Mutating a nanobody against YtxJ

Target, the bacillithiol system redox-active protein YtxJ from Bacteroidota (possibly a single domain of it): MNWIKITSLKDWEAAKEKSFQNTIIIFKHSTTCSISLATLARFERQWNNEKPENIDAYFLDLLSFRPISNQIALDTAVTHQSPQLIVIKNGSAIYNASHNGINVEDIIEM

Starting binder, a nanobody (VHH) of 113 residues: EVQLVESGGGVVQPGGSLRLSCVASRIIVSRVIMAWYRQTPGNQRDWLATITRRGRQNYADSVKGRFTVSRDNAKNTVYLQMNSLRPEDTALYYCRDADNNYWGQGTLVTVSS

Modelled complex:
Amino acid sequence: MNWIKITSLKDWEAAKEKSFQNTIIIFKHSTTCSISLATLARFERQWNNEKPENIDAYFLDLLSFRPISNQIALDTAVTHQSPQLIVIKNGSAIYNASHNGINVEDIIEM
Amino acid sequence: EVQLVESGGGVVQPGGSLRLSCVASRIIVSRVIMAWYRQTPGNQRDWLATITRRGRQNYADSVKGRFTVSRDNAKNTVYLQMNSLRPEDTALYYCRDADNNYWGQGTLVTVSS
Repeated sequence: MNWIKITSLKDWEAAKEKSFQNTIIIFKHSTTCSISLATLARFERQWNNEKPENIDAYFLDLLSFRPISNQIALDTAVTHQSPQLIVIKNGSAIYNASHNGINVEDIIEM
Repeated sequence: EVQLVESGGGVVQPGGSLRLSCVASRIIVSRVIMAWYRQTPGNQRDWLATITRRGRQNYADSVKGRFTVSRDNAKNTVYLQMNSLRPEDTALYYCRDADNNYWGQGTLVTVSS
């Protein structure tokens, strides 16, 4: 699975613009939290099994970039959670989930 | 041009139920991702529910267990069944064709005693 890292507000703006071409996902992850690590590993296995097409996967490290997470929450009107998956199409959220609710099966055809 | 027309809004007491309808023209609702949103004054539109092209349903945590999205392909219509309504569900409700990015004009739901 090939993640595109968001490390600046410019990266977030570019991701939003990309959502007008392909569906994007934003995975918010805390790199030091064992629950978040387990959730990420499960999601990556599901992704590799399902092999979604035309979905661009973005990753946000919450330990390093909490202010970017806050801006995403404002821009999407999706309250910050950790871990969290947000799916955006044409500039607006169409799905969010956190913790055990994060599953590739729910987003595969988005 | 795609047109989405929501209806079924109104005034209801807490604990009550409403079913919203979204009638689509110039698209086929089973061939696009359809979603419901709501908006209160001064706030952005909040995502509530999505029904995918294959009919899978997904819900925001705030409405899961209370709201159900469905569709009737013969009527080219998407529904939002809202149960156990609360005053905080008061909002303007929109349906959206997420693939083509078309929005309806909204239908107002007011939950008050």

Residues are numbered sequentially along each chain, with no antibody numbering scheme. All structures and all effects on binding described here are computed, and none is measured.

The site centers on the target's strand residues K89 and S92 to N96, together with loop residue N90. Nearby lie the acidic E105 and D106, in a helix, and the loop residues E109 and M110. In the starting model, binder Y37 and T50 hydrogen-bond to the backbone of target A93 and I94, while binder W47 covers target I94 and Y95. The binder's CDR2 faces the acidic patch, and its CDR3 meets target K89 and N90. Each mutant is built on the working design, the best one so far, and compared with it.

Mutant 1. Assessed N101D; the binder is predicted to underperform the working design, still the starting sequence, by a wide margin. Binder N101, in CDR3, rests against target N90. Aspartate keeps its shape but replaces a neutral hydrogen-bond donor with a negative charge. The mutant cannot be placed reliably on the target, so its contacts are unknown. The cost of partly burying that charge is one possible explanation. N101 stays.

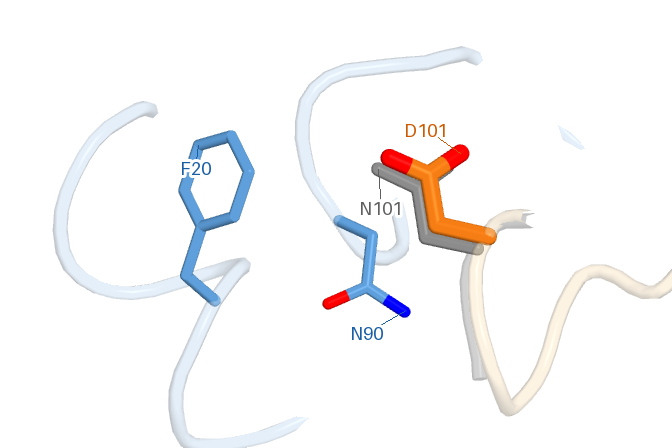
Binder mutation N101D near target F20 and N90, with the old side chain in gray, the new one in orange and target residues in blue. Each close-up shows one of several predicted models, with close polar atoms joined by dashes; a bond that most other predictions lack is treated as absent in the text.

Mutant 2. The predicted effect of D99Q on binding is strongly negative. Binder D99, in CDR3, forms a salt bridge with target K89, whereas the neutral glutamine only grazes K89 and E109. Binder R53 also ceases to sit near the like charge of K89, but any relief this brings is not enough. The loss of the ion pair is the likely cause, and D99 is retained.

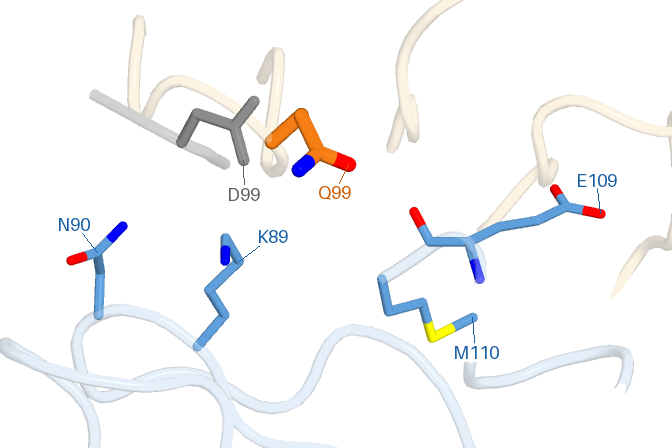
Binder mutation D99Q with target K89, N90, E109 and M110.

Mutant 3. Note: R53K+N101Q is expected to weaken the complex with the target. Binder R53, in CDR2, hydrogen-bonds with target E109, including its backbone. Lysine keeps the charge but makes only marginal contact there. The longer Q101 reaches target F20 as well as N90. Elsewhere, binder R96 trades its hydrogen bond to the K89 backbone for one to target S92, and binder R56 settles against target D106. The lost bonds may outweigh the added contact, though the two mutations cannot be judged separately. Neither is kept.

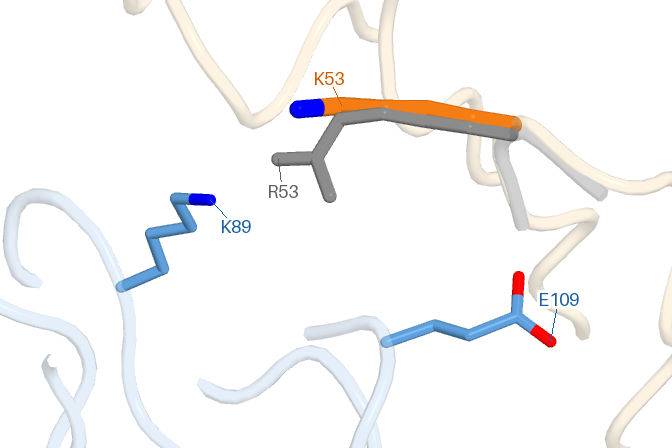
Binder mutation R53K with target K89 and E109.

Mutant 4. Assessed Q57I; the binder is predicted to outperform the working design. This CDR2 position has no lasting contact with the target as either glutamine or isoleucine. The gains appear elsewhere: binder I33 now touches target K89, and the neighboring R56 lies against target D106. A β-branched side chain may favor a local backbone shape that presents CDR2 better, but the contacts do not establish a mechanism. Q57I enters the working design.

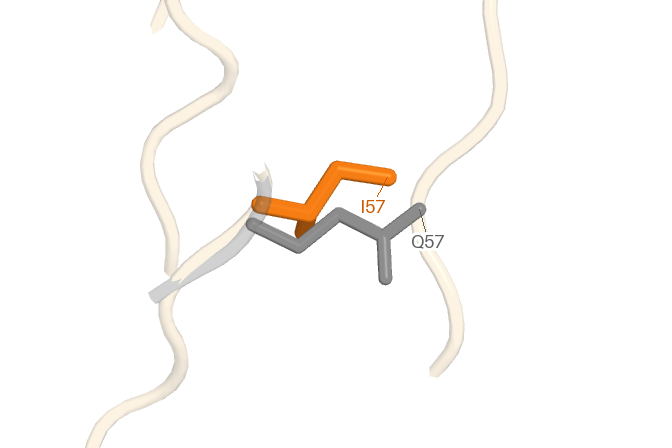
Binder mutation Q57I, with no target residue near enough to be drawn.

Mutant 5. The computed effect of R96F+D99E on binding is negative. Binder R96, at the base of CDR3, hydrogen-bonds to the backbone of target K89. Phenylalanine cannot do this and leans on target S92 instead. E99 preserves the salt bridge to K89 and the backbone hydrogen bond to N90 that D99 makes in the working design, but loses the close packing against K89. Binder R54 also gives up its backbone bond to target E109. Either larger shape, the ring at 96 or the longer acid at 99, could be a poor fit. Both are dropped.

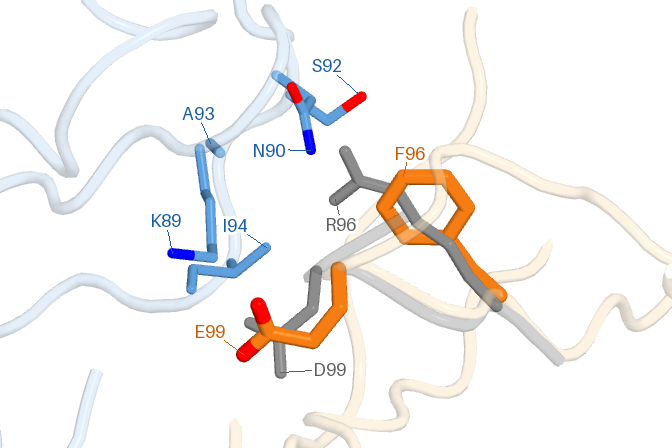
Binder mutations R96F+D99E with target K89, N90, S92, A93 and I94.

Mutant 6. Note: R96W is expected to weaken the complex considerably. The hydrogen bond to the K89 backbone disappears, and the indole spreads over target N90, S92 and I94. Meanwhile binder I33 loses contact with target K89, and binder R56 no longer lies against target E105. These more distant losses suggest that the bulky, rigid ring shifts the binder out of its seat, so more contact at one position need not improve the whole interface. The mutation is discarded.

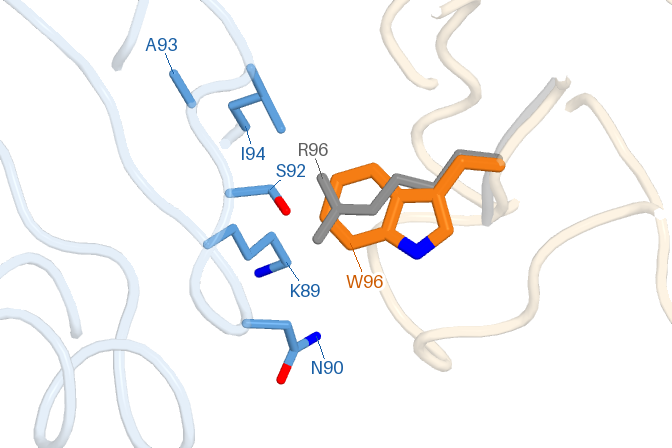
Binder mutation R96W with target K89, N90, S92, A93 and I94.

Mutant 7. Assessed R56G; the binder is predicted to perform about as well as the working design. Binder R56 lies along target E105 and D106 and forms salt bridges with both. Glycine gives all of this up, while binder W47 gains contact with target N96. The ion pairs may be worth little overall, as is common where water competes for exposed charges, or the new contact may compensate. With no clear gain, R56 remains.

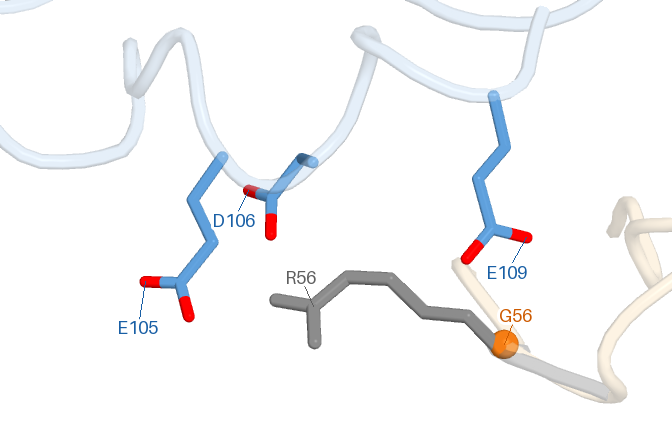
Binder mutation R56G with target E105, D106 and E109.

Mutant 8. The modelled effect of R54D on binding is sharply negative. Binder R54 rests against target E109 and hydrogen-bonds to it through its own backbone. Aspartate instead puts a negative charge beside that glutamate. Binder T52 loses both its hydrogen bond and its packing with E109, and binder R56 exchanges its salt bridge to target E105 for a bond to that residue's backbone. Repulsion probably loosens the hold of CDR2 on the acidic patch. R54 stays.

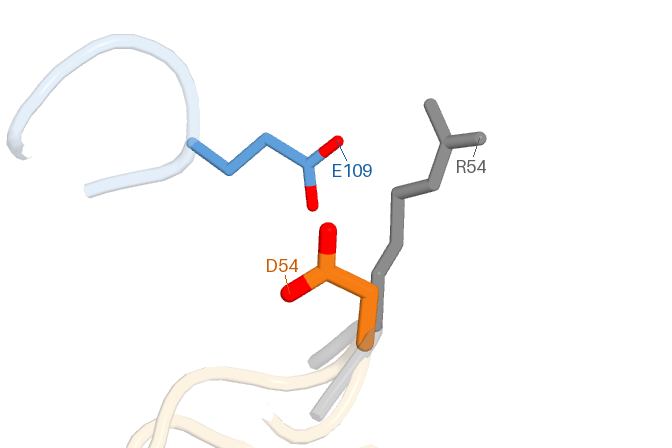
Binder mutation R54D with target E109.

Mutant 9. Note: R53L+N100S is expected to leave the complex much weaker. Leucine removes the positive charge near target K89, but its side chain cannot replace the hydrogen bond from R53 to the E109 backbone. Serine shortens binder N100, a CDR3 residue that only brushes target N90. No dependable binding arrangement emerges, so there are no new contacts to examine and either mutation could be responsible. The working design is unchanged.

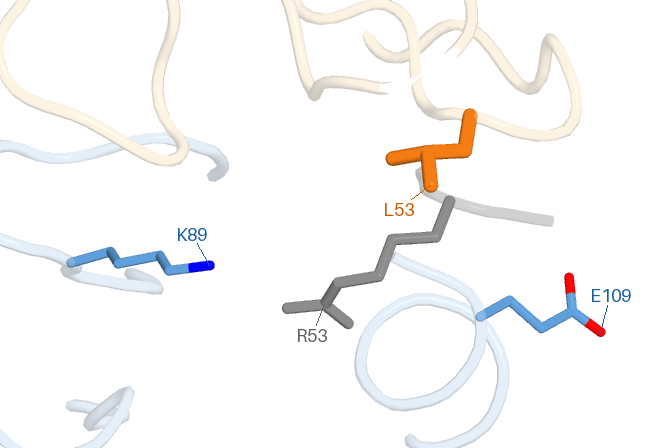
Binder mutation R53L with target K89 and E109.

Mutant 10. Assessed R96L+A98N; the binder is predicted to fall far short of the working design. Leucine forfeits the bond from R96 to the backbone of target K89. Binder A98 hydrogen-bonds to target N90 through its main chain, so it sits close to the target, and the larger asparagine might crowd that approach. The placement of this mutant is too uncertain to test the idea or to divide the blame. The pair is not adopted.

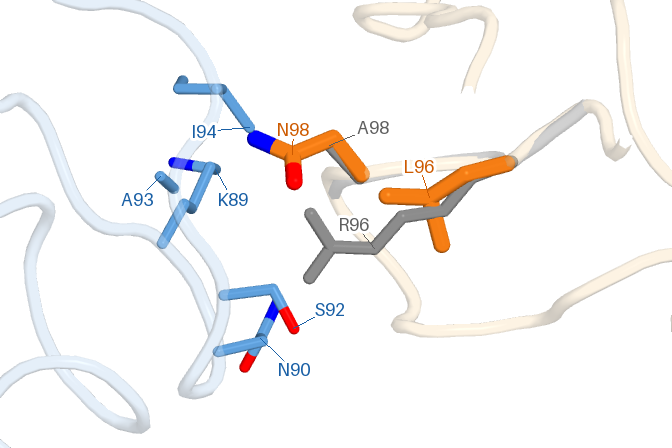
Binder mutations R96L+A98N, laid onto the earlier design's pose, with target K89, N90, S92, A93 and I94.

Mutant 11. The predicted effect of N100D on binding is heavily negative. Binder N100 has only slight contact with target N90, yet with aspartate here the model finds no convincing complex. So small a contact does not explain the result. A further negative charge next to binder D99 may disturb the shape of CDR3. N100 is retained.

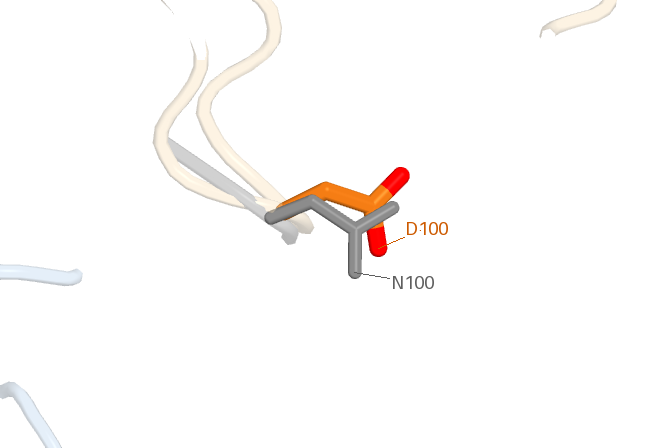
Binder mutation N100D, with no target residue within drawing range.

Mutant 12. Note: R56Y+R96P is expected to weaken the complex severely, and the mutant's position on the target is unresolved. Tyrosine cannot form the salt bridges to target E105 and D106, although R56G suggests that these are dispensable. Proline removes the bond to the K89 backbone and also restricts the binder's main chain where CDR3 begins. That makes proline a plausible culprit, but a clash from the tyrosine cannot be excluded. Neither goes forward.

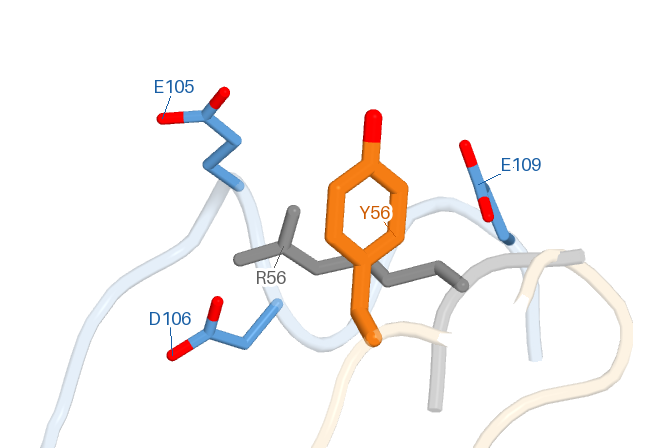
Binder mutation R56Y with target E105, D106 and E109.

Mutant 13. Assessed N58L+R96L; the binder is predicted to improve on the working design. Binder N58, in CDR2, touches target Y95. Leucine keeps that contact and extends to target D106, and its nonpolar side chain should suit the aromatic ring of Y95. L96 loses the bond to the K89 backbone and lies only lightly against target S92 and I94. Neither mutation is tested alone, so the gain belongs to the pair. The hydrogen bond from R96 is evidently not essential, which casts more suspicion on A98N in mutant 10 and on ring bulk in mutant 6. Both mutations join Q57I in the working design.

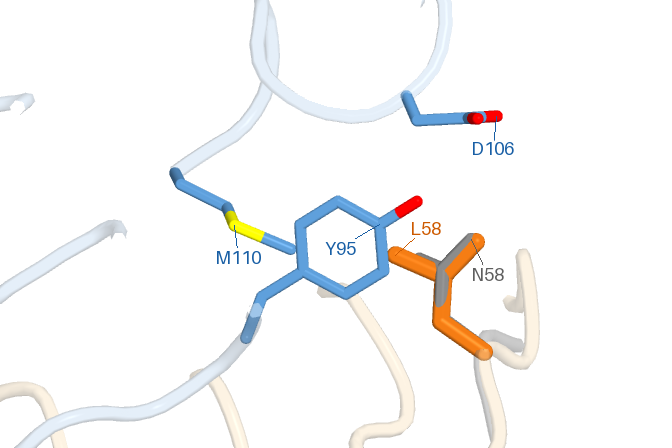
Binder mutation N58L with target Y95, D106 and M110.

Mutant 14. The computed effect of T50L+D99S on binding is strongly negative. Binder T50 hydrogen-bonds to the backbone of target I94, and leucine adds bulk while removing the hydroxyl. Serine at 99 cannot form the salt bridge to target K89. The mutant has no trustworthy placement. Losing the charge at 99 could be enough, judging by D99Q, so the cost of T50L itself is unknown. Both are set aside.

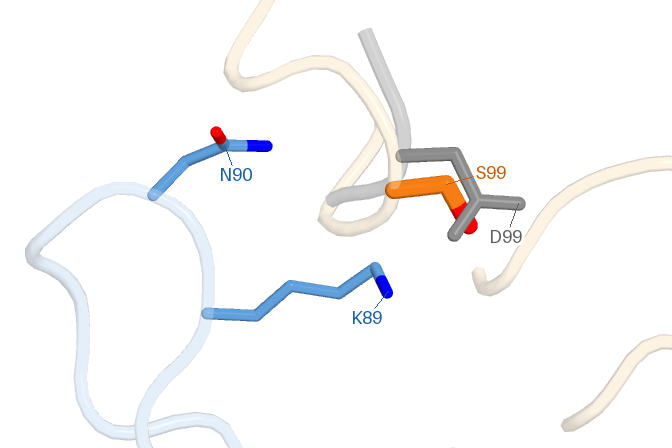
Binder mutation D99S, laid onto the earlier design's pose, with target K89 and N90.

Mutant 15. Note: A98S+N100D is expected to weaken the complex greatly. Binder S98 keeps the main-chain hydrogen bond to target N90, and position 100 has no stable target contact before or after. The contacts therefore offer no explanation. N100D fares very poorly alone in mutant 11 and is the likelier cause, which leaves the tolerance for serine at 98 open. Neither is kept.

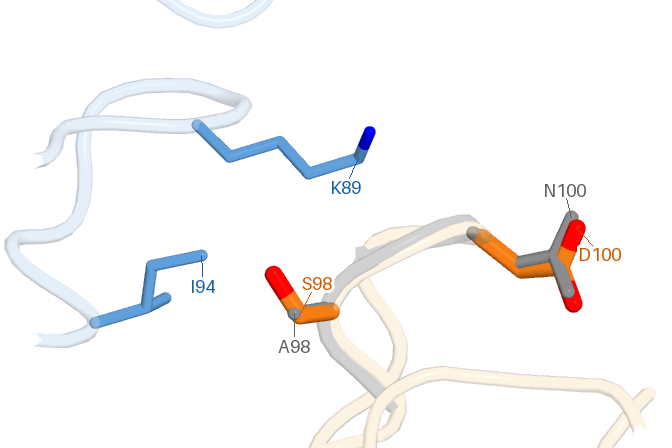
Binder mutations A98S+N100D with target K89 and I94.

Mutant 16. Assessed R53H; the binder is predicted to perform much like the working design. Histidine loses the hydrogen bond to the backbone of target E109 and only skims that residue. Being mostly neutral, it also removes the like charge near target K89, and binder L58 gains contact with target M110. These changes may roughly cancel. Arginine is thus replaceable here, so its loss alone may not account for mutants 3 and 9. R53 stays, since there is no clear advantage.

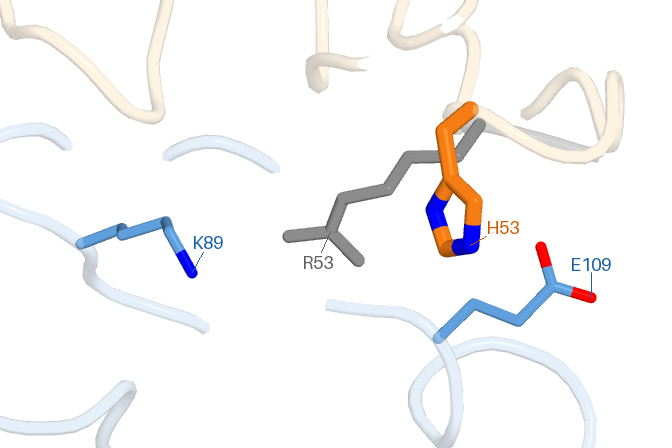
Binder mutation R53H with target K89 and E109.

Mutant 17. The predicted effect of L58P+D99S on binding is steeply negative, and the model cannot settle on a complex. Proline replaces the leucine lying against target Y95 and D106 and may distort the binder's backbone there. Serine again removes the acid that pairs with target K89. The separate costs are unknown, though the result agrees with every other mutant lacking a charge at 99. Neither mutation is adopted.

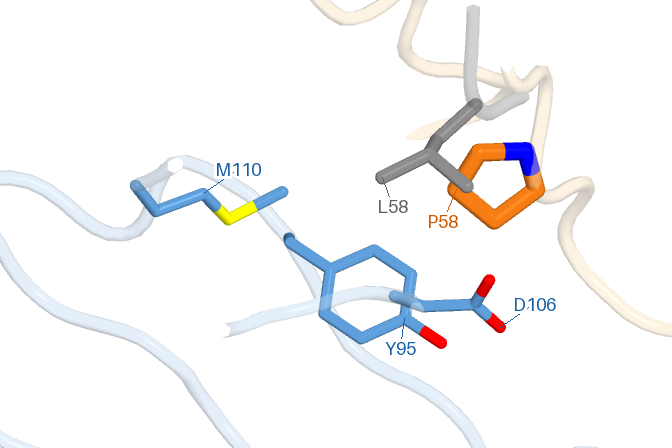
Binder mutation L58P with target Y95, D106 and M110.

The best design overall is mutant 13, which carries Q57I+N58L+R96L. It is predicted to bind far better than the starting nanobody, and its interface is modelled with confidence.

Final sequence: EVQLVESGGGVVQPGGSLRLSCVASRIIVSRVIMAWYRQTPGNQRDWLATITRRGRILYADSVKGRFTVSRDNAKNTVYLQMNSLRPEDTALYYCLDADNNYWGQGTLVTVSS

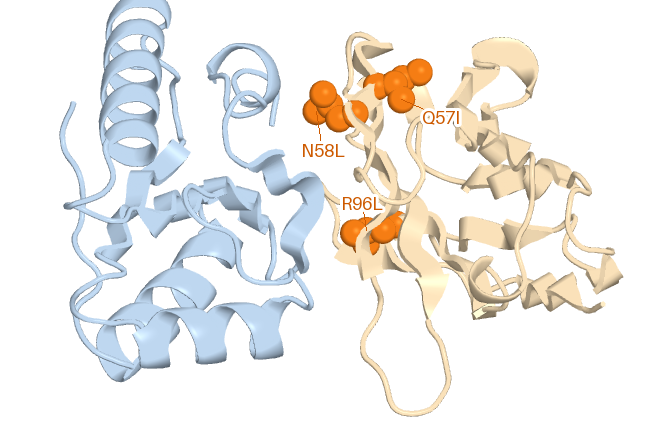
The whole final complex, with the target in pale blue, the binder in pale orange and side chains that differ from the start as orange spheres.

The predictions favor a binder that pairs an acid with target K89 and follows the adjoining strand closely. Aspartate at binder 99 is the best-supported choice, with A98 and D99 bonding to target N90 through their backbones and neutral asparagines at 100 and 101. Along the strand, binder Y37, W47 and T50 hydrogen-bond to the target backbone at A93 and I94, and W47 covers I94 and Y95, though none of these binder residues is tested individually. Leucine at 58, against target Y95 and D106, is favored together with leucine at 96, and isoleucine at 57 appears to help indirectly.

At target E109, the models favor the hydroxyl of binder T52 and the arginine at 54, while the arginines at 53 and 56 are more negotiable. They argue against aspartate at binder 54, 100 or 101, a neutral side chain at 99, and a bulky aromatic at 96. Proline at 58 or 96 and asparagine at 98 also look risky, although each appears only alongside another mutation.